The target was a DNA-binding response regulator from Flavobacteriaceae, possibly a single domain of it.

Target sequence: MQKEFTIVVADDHPILLEGIVAVIKNEFPRAEITTVNNGADALQKIAHKSPDIAILDIEMPFLDGIEVVRKLRLTTNKTKIIILTLHKEKIFFNEIQDLDIYGYLLKEFSVDEITKCIIAVLNNEKFYSNSIDKYRANNQKKHPEFTKSEVNILKLIATGKTSKKIAEMLFVSVKTIHSHRYNICKKLQLKPENNSLIKWVYQNKNAY

Starting nanobody, numbered sequentially along the chain: EVQLVESGGGLVQAGGSLRLSCVASGIIFSDDILAWYRQPPGNERDWVATILNSKTQYADSVKGRFTVSRDNAKNTLYLQMNSLEPEDTATYYCWDSDGIIWGQGTLVTVSS

Structure prediction before any mutation:
Amino acid sequence: MQKEFTIVVADDHPILLEGIVAVIKNEFPRAEITTVNNGADALQKIAHKSPDIAILDIEMPFLDGIEVVRKLRLTTNKTKIIILTLHKEKIFFNEIQDLDIYGYLLKEFSVDEITKCIIAVLNNEKFYSNSIDKYRANNQKKHPEFTKSEVNILKLIATGKTSKKIAEMLFVSVKTIHSHRYNICKKLQLKPENNSLIKWVYQNKNAY
Amino acid sequence: EVQLVESGGGLVQAGGSLRLSCVASGIIFSDDILAWYRQPPGNERDWVATILNSKTQYADSVKGRFTVSRDNAKNTLYLQMNSLEPEDTATYYCWDSDGIIWGQGTLVTVSS
């Protein structure tokens, strides 16, 4: 491929980053690649450089990949986002549909899949790897879909952890935990009272 | 008006130490993710260190030599730089993730 573009790749696993870079460089020799290993640096680099594409792992230190996108969407940034995940069930599509995410890949992607994804995204087309697309189609929602971060928070609330302790355990700010709790309450159509979410969590342990 | 102001830069000989400060006004650092970046002459701005509460992460090039810390009572972020080498010469910037804002930078020059 002879296309010139700029791309940021964010993942906290160095060997995976090296592998992704090698594949992109071989398939797109004219691409300019920047790598980062945490969500805070990912946010900074994407906001500052405005790359054409950003590939973001969901699970990263400081900010998760979805939170990076949420913060970017508060700006005029136009970078097209590809989400990378180890597990397809960690993607809660009804919760992120307003974030204008273009691509979804599993970390076990083939060279063919990442190549097709990048080409599709460069053409302003959305891309879902086959198993992610199949998962999305099969998970018709009777109840709200929660993000991985929201599920983790719900489980920790179920054990009696405070927002401060949850933030410490997950390596995020308390503000991030409050935002997740607010979004969970909004999804569940709960009143924004402290007891509402705790009560729901204890009564609905099989829903998360 | 939100501002970040870096200070503490200057000329130092290799092997020396400096402590940089970043004072915020118009915001309170509280739970913010804060970071230091540096821009060597003629190069891009590089990540140096990030702090969230007591959790820190460092670029490999500075690990063991630089320490990031914060004093929420003074609304200040610090960077202690030890064992400085000429490659550490750069303009140093602090960054706050909440407003995605930068300071104006403070120049550090390390002579051989």

All structures and binding effects described here, however plausible, were predicted and not measured.

## Design 1

D32T and I33T in CDR1, with D98G in CDR3, were predicted to be very harmful, and the starting nanobody remained the working design. Binder Asp32 and Asp98 had formed salt bridges with target Lys175, while binder Ile33 lay against target Phe62 and Leu63. The variant could not be placed reliably, perhaps because it shed both charges and a hydrophobic contact at once.

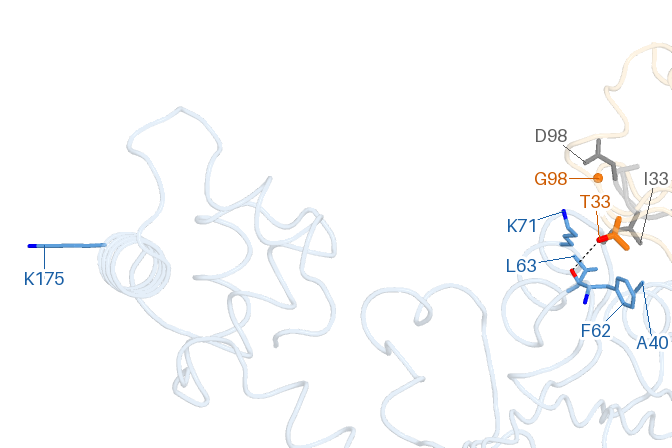
I33T and D98G near target Phe62, Leu63, Lys71 and Lys175, with old side chains gray, new ones orange and target residues blue. The close-ups each come from a single predicted structure, whose polar contacts are dashed; some don't hold up in repeat predictions, and the text doesn't count them.

## Design 2

With D32N alone, predicted affinity was higher, and this became the working design. The neutral amide gave up the salt bridge to target Lys175 and found no lasting partner, while binder Asp31 lost its hold on target Val174. These losses did not explain the gain, but they suggested that the bridge was dispensable.

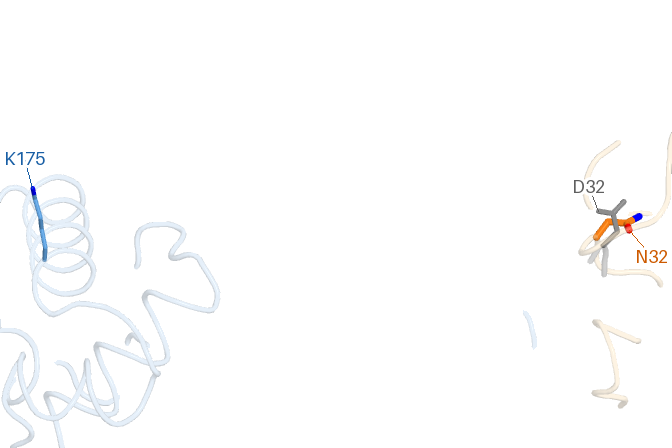
D32N beside target Lys175.

## Design 3

The combination of K55L and T56W in CDR2 with W95N in CDR3 ranked far worse. Binder Lys55 and Thr56 had only grazed target Phe62, whereas binder Trp95 had covered target Ala40, Leu43 and Gln44. No dependable binding mode emerged. Trading that broad ring for a small amide was a plausible, though not isolated, cause.

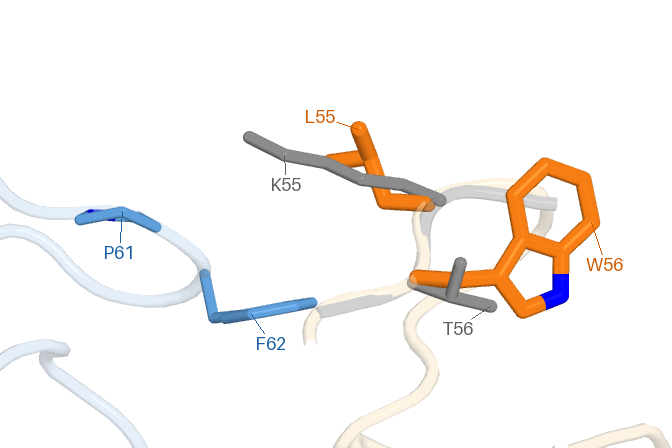
K55L and T56W near target Pro61 and Phe62, overlaid on the earlier design's pose.

## Design 4

K55P in CDR2, together with S97K and I100P in CDR3, was predicted to destabilize the complex severely, leaving its arrangement uncertain. Binder Ile100 had rested on target Leu43, which binder Ser97 only skimmed. Two prolines may have distorted the loops, and the new lysine may have been unwelcome near target Lys71.

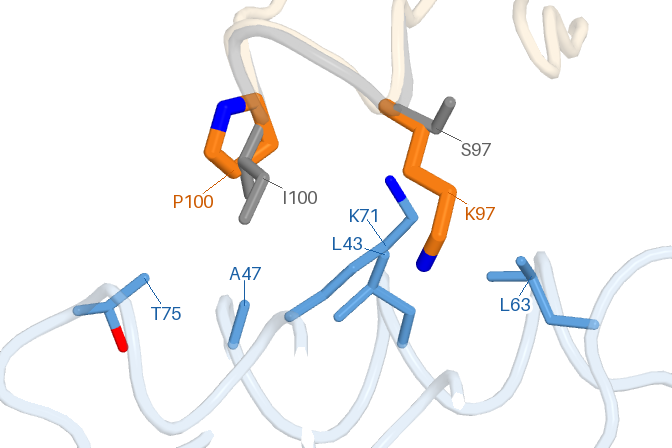
I100P and S97K near target Leu43, Leu63 and Lys71, overlaid on the earlier design's pose.

## Design 5

The single CDR1 swap I33F greatly underperformed in silico. Binder Ile33 had fitted against target Phe62 and Leu63, but the variant had no convincing placement. Since phenylalanine is also hydrophobic, its larger, rigid ring was the likely problem.

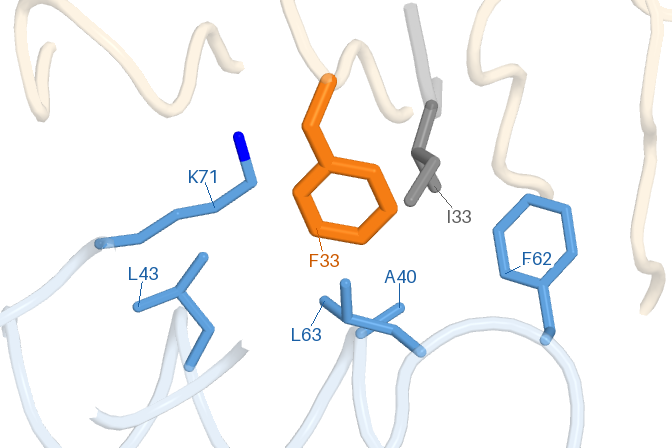
I33F near target Leu43, Phe62 and Leu63.

## Design 6

L52I in CDR2 made predicted affinity much lower. Binder Leu52 had leaned on target Phe62, and with isoleucine the complex could not be modelled with confidence. The two residues are equal in size, so branching next to the backbone may have suited this loop poorly.

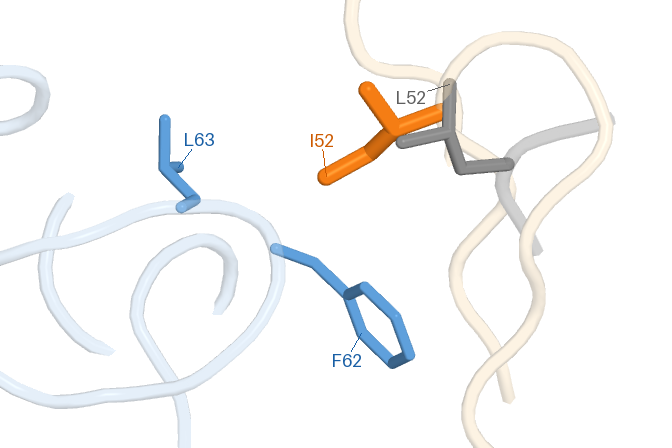
L52I beside target Phe62 and Leu63.

## Design 7

On its own, W95T in CDR3 ranked far worse. Where tryptophan had spanned target Ala40, Leu43 and Gln44, threonine just reached Gln44, and binder Trp102 also lost contact with that residue. A new hydrogen bond from the backbone of binder Ser97 to target Gln44 apparently could not replace the broad packing against this helix.

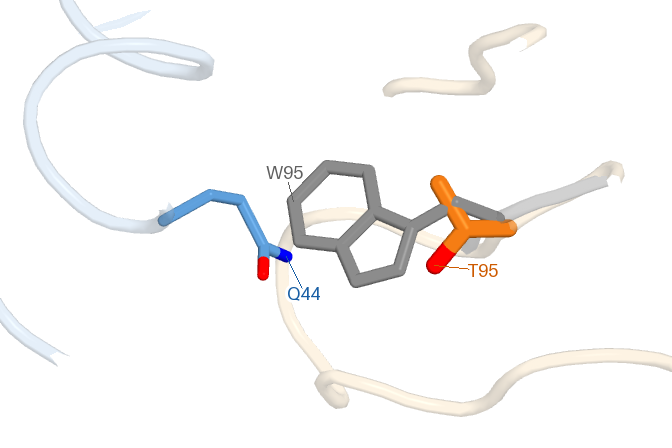
W95T beside target Gln44, with the old binder overlaid on the new pose.

## Design 8

K55E in CDR2, with S97T and I100L in CDR3, was predicted to be harmless but brought no gain, so the swaps were not kept. Binder Glu55 made fuller contact with target Phe62, and binder Leu100 stayed on target Leu43. Binder Thr97 settled against target Ala40 and Leu43 while binder Trp95 lost both, so packing seemed to have been redistributed more than added.

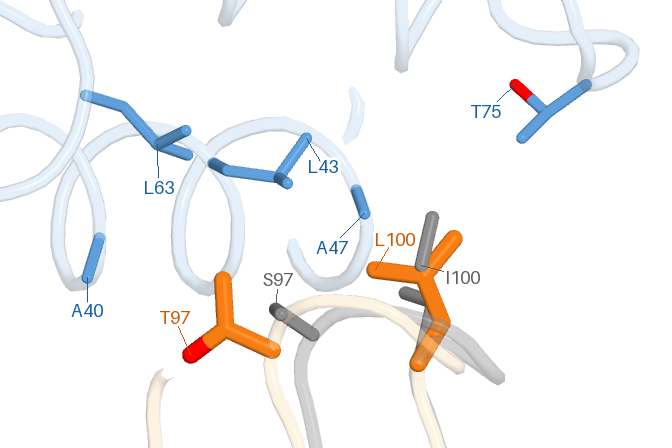
I100L and S97T near target Ala40, Leu43 and Leu63.

## Design 9

I33V, K55F and I100L, one swap in each CDR, together outperformed the working design in silico and replaced it. Binder Lys55 had scarcely reached target Phe62, but Phe55 met target Pro61, Phe62 and Phe171, a nonpolar surface suited to a ring. Binder Val33 kept target Phe62 and released Leu63, and binder Leu100 preserved the contact with target Leu43. The added aromatic packing may have helped, although no swap was tested alone.

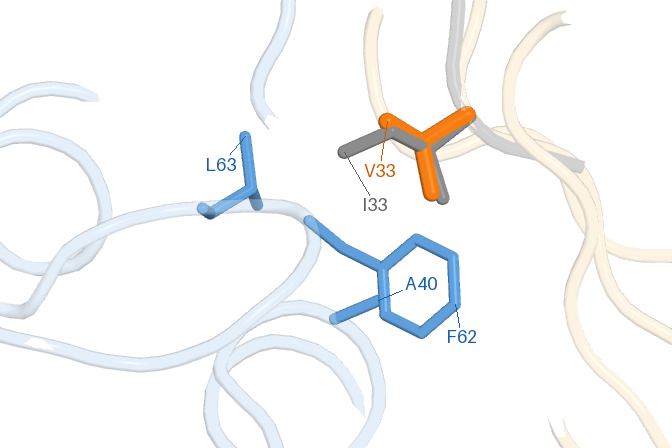
I33V near target Ala40, Phe62 and Leu63, with the old binder overlaid on the new pose.

## Design 10

D31H in CDR1, plus I51Q and Q57H in CDR2, was predicted to be strongly harmful and gave no reliable complex. Binder Asp31 and Ile51 had made only glancing contacts, whereas binder Gln57 had hydrogen-bonded to target Asn38 and touched Phe62. Position 51 usually faces a nanobody's core, so a polar residue there may have unsettled the loop.

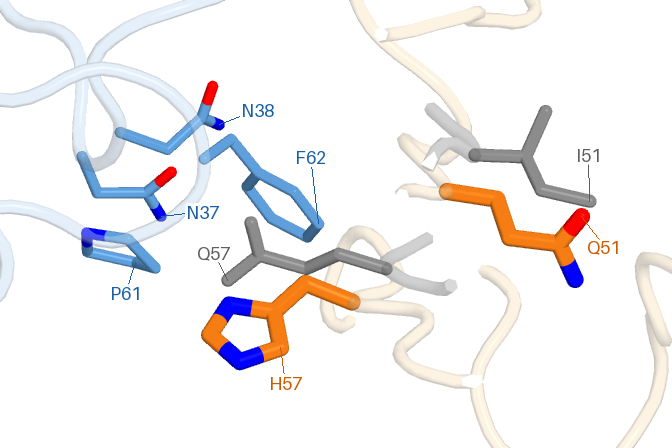
Q57H and I51Q near target Asn37, Asn38, Pro61 and Phe62.

## Design 11

After F55W in CDR2 and S97T and L100N in CDR3, predicted affinity was much lower and the binder's position was unclear. Thr97 had been tolerated in Design 8, which cast more suspicion on the other swaps. Tryptophan may have fitted target Pro61, Phe62 and Phe171 poorly, or asparagine may have been too polar for target Leu43.

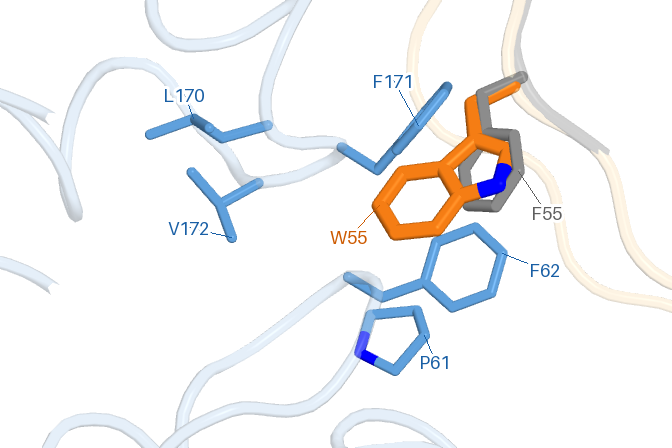
F55W near target Pro61, Phe62 and Phe171, overlaid on the earlier design's pose.

## Design 12

L52I and F55Y in CDR2, with D98E in CDR3, ranked far worse and yielded no trustworthy placement. Binder Leu52 had contacted target Phe62, Val172 and Ser173, and binder Asp98 had paired with target Lys71 and Lys175. L52I had already been damaging alone and might have sufficed here, so little could be concluded about the added hydroxyl or the longer acid.

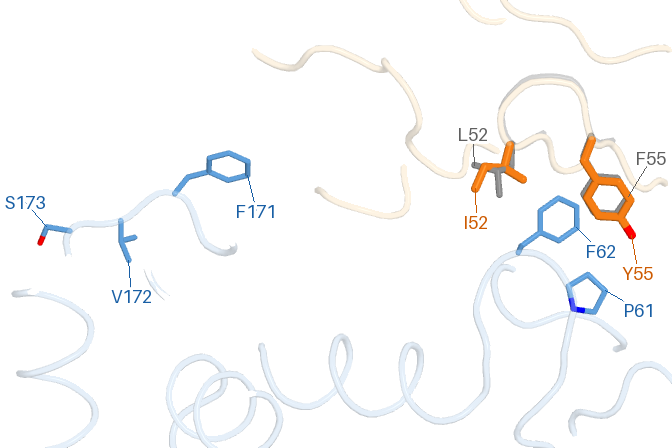
F55Y and L52I near target Phe62, Phe171, Val172 and Ser173.

## Design 13

T50A and I51P in CDR2, combined with L100Y in CDR3, were predicted to destabilize the complex greatly, and its geometry remained unresolved. Alanine shortened a side chain that had met target Phe62, and tyrosine added bulk where leucine had met target Leu43. Either change, or a proline disturbing the strand leading into the loop, could have been responsible.

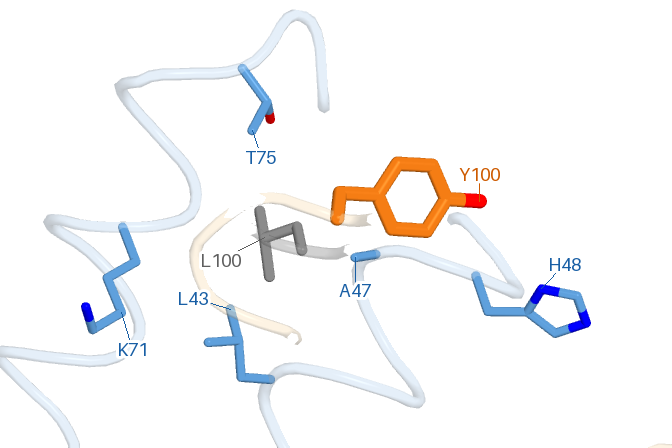
L100Y near target Leu43, Ala47 and Lys71, overlaid on the earlier design's pose.

## Design 14

The variant carrying L52W in CDR2 and W95F and D98R in CDR3 underperformed badly in silico, with no credible binding mode. Arginine put a positive charge where binder Asp98 had paired with target Lys71 and Lys175, making repulsion plausible. Extra bulk beside target Phe62 and a smaller ring over target Ala40, Leu43 and Gln44 may also have mattered.

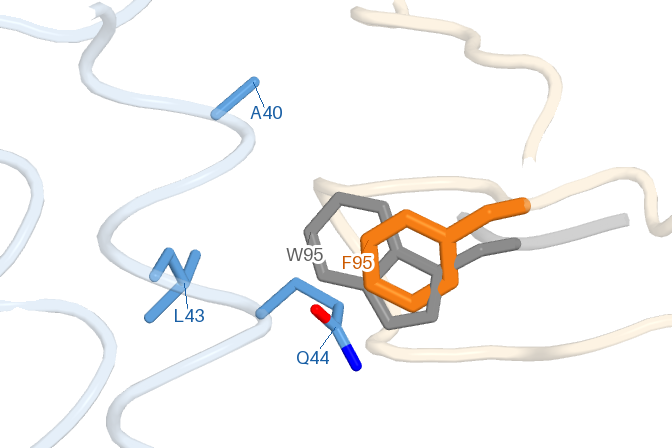
W95F beside target Ala40, Leu43 and Gln44.

## Design 15

T50W and N53K in CDR2, with S97L in CDR3, gave much lower predicted affinity and an uncertain complex. Binder Thr50 had sat against target Phe62, Ser97 had brushed target Leu43, Leu63 and Lys71, and binder Asn53 had no persistent partner. Enlarging the small residues at positions 50 and 97 may have crowded the interface.

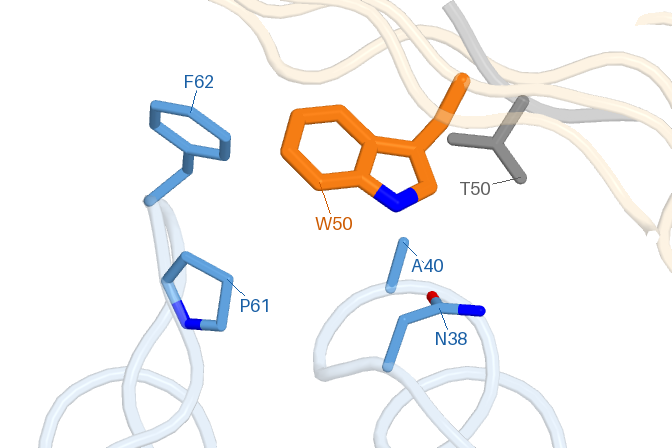
T50W near target Asn38, Ala40, Pro61 and Phe62.

## Design 16

L52Y and Q57I in CDR2, along with S97L in CDR3, ranked far worse, and the binder could not be positioned reliably. Isoleucine could not supply the side-chain hydrogen bond that binder Gln57 had made to target Asn38. Bulky residues at binder positions 52 and 97 had also appeared in Designs 14 and 15, respectively, so crowding was another possibility.

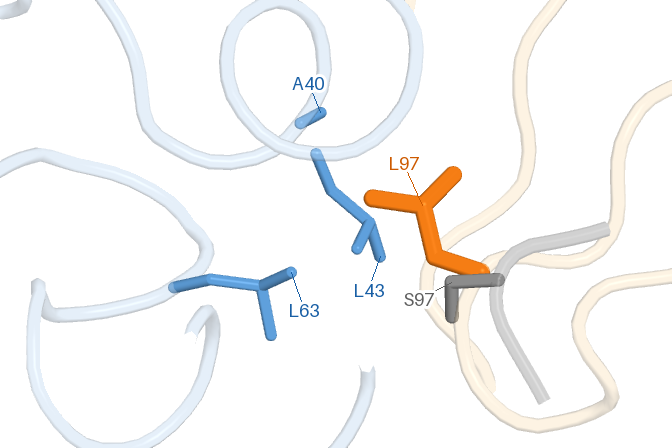
S97L near target Ala40, Leu43 and Leu63.

## Design 17

Q57M alone in CDR2 left predicted affinity about unchanged and was not adopted. Methionine lost the hydrogen bond to target Asn38 but lay along Asn38, Pro61 and Phe62. Wider packing by this flexible side chain appeared to offset the lost bond.

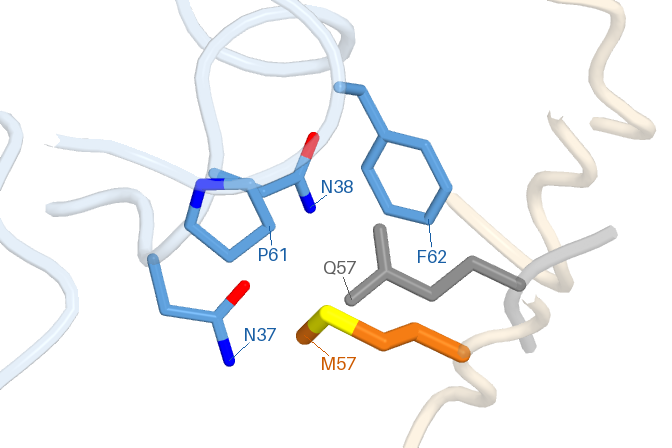
Q57M near target Asn37, Asn38, Pro61 and Phe62.

## Design 18

L52G, F55Q and Q57M, all in CDR2, were together predicted to be helpful and were carried forward. Binder Gly52 retained only a faint contact with target Phe62, giving up Val172 and Ser173. Binder Gln55 kept target Phe62 but not Pro61 or Phe171, while binder Met57 spread across target Asn37, Asn38, Pro61 and Phe62. Because Q57M alone had been neutral, the gain seemed to need one or both of the other swaps. Glycine may have let the loop settle differently around target Phe62.

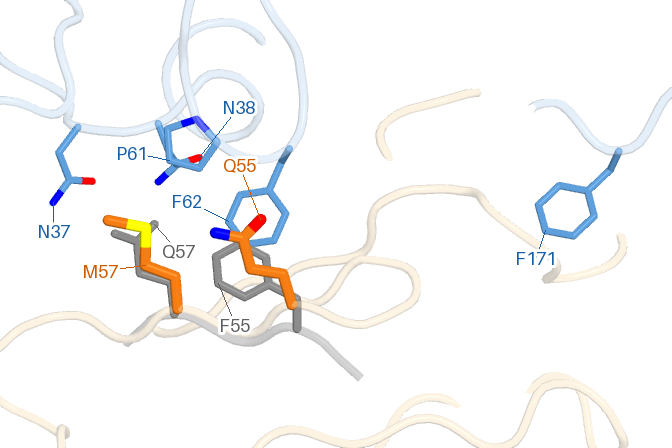
Q57M and F55Q near target Asn37, Asn38, Pro61, Phe62 and Phe171.

## What the predictions favored

Design 18 was the best overall, carrying D32N, I33V, L52G, F55Q, Q57M and I100L, with Gln55 replacing the original lysine. Its predicted affinity was far higher than that of the start, although confidence in its modelled interface was moderate.

Final sequence: EVQLVESGGGLVQAGGSLRLSCVASGIIFSDNVLAWYRQPPGNERDWVATIGNSQTMYADSVKGRFTVSRDNAKNTLYLQMNSLEPEDTATYYCWDSDGLIWGQGTLVTVSS

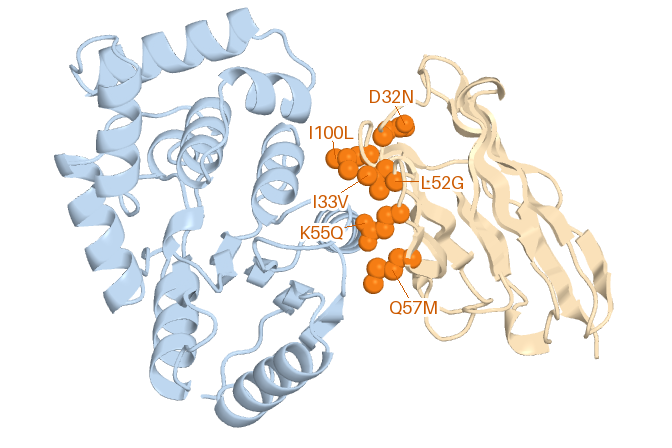
The final complex, with the target pale blue, the binder pale orange and side chains differing from the start as orange spheres.

The predictions favored surrounding target Phe62 with compact or flexible binder side chains: Val33, Thr50, Gln55 and Met57. On the target helix bearing Ala40, Leu43 and Gln44, they favored a broad ring at binder position 95, supported by aliphatic Leu100 and framework Trp102. Binder Tyr37 hydrogen-bonded to target Asp41, which binder Trp47 also contacted, and the binder acids Glu44 and Asp98 paired with target Lys49 and Lys71, respectively. Close contact with target Phe171 through Lys175 appeared dispensable.

The clearest changes to avoid, each predicted to be very harmful alone, were phenylalanine at binder position 33, isoleucine at 52 and threonine at 95. Prolines in the binding loops, large residues at 50, 52 or 97, and loss of the acid at 98 were also disfavored, but only in combinations that left their individual effects uncertain.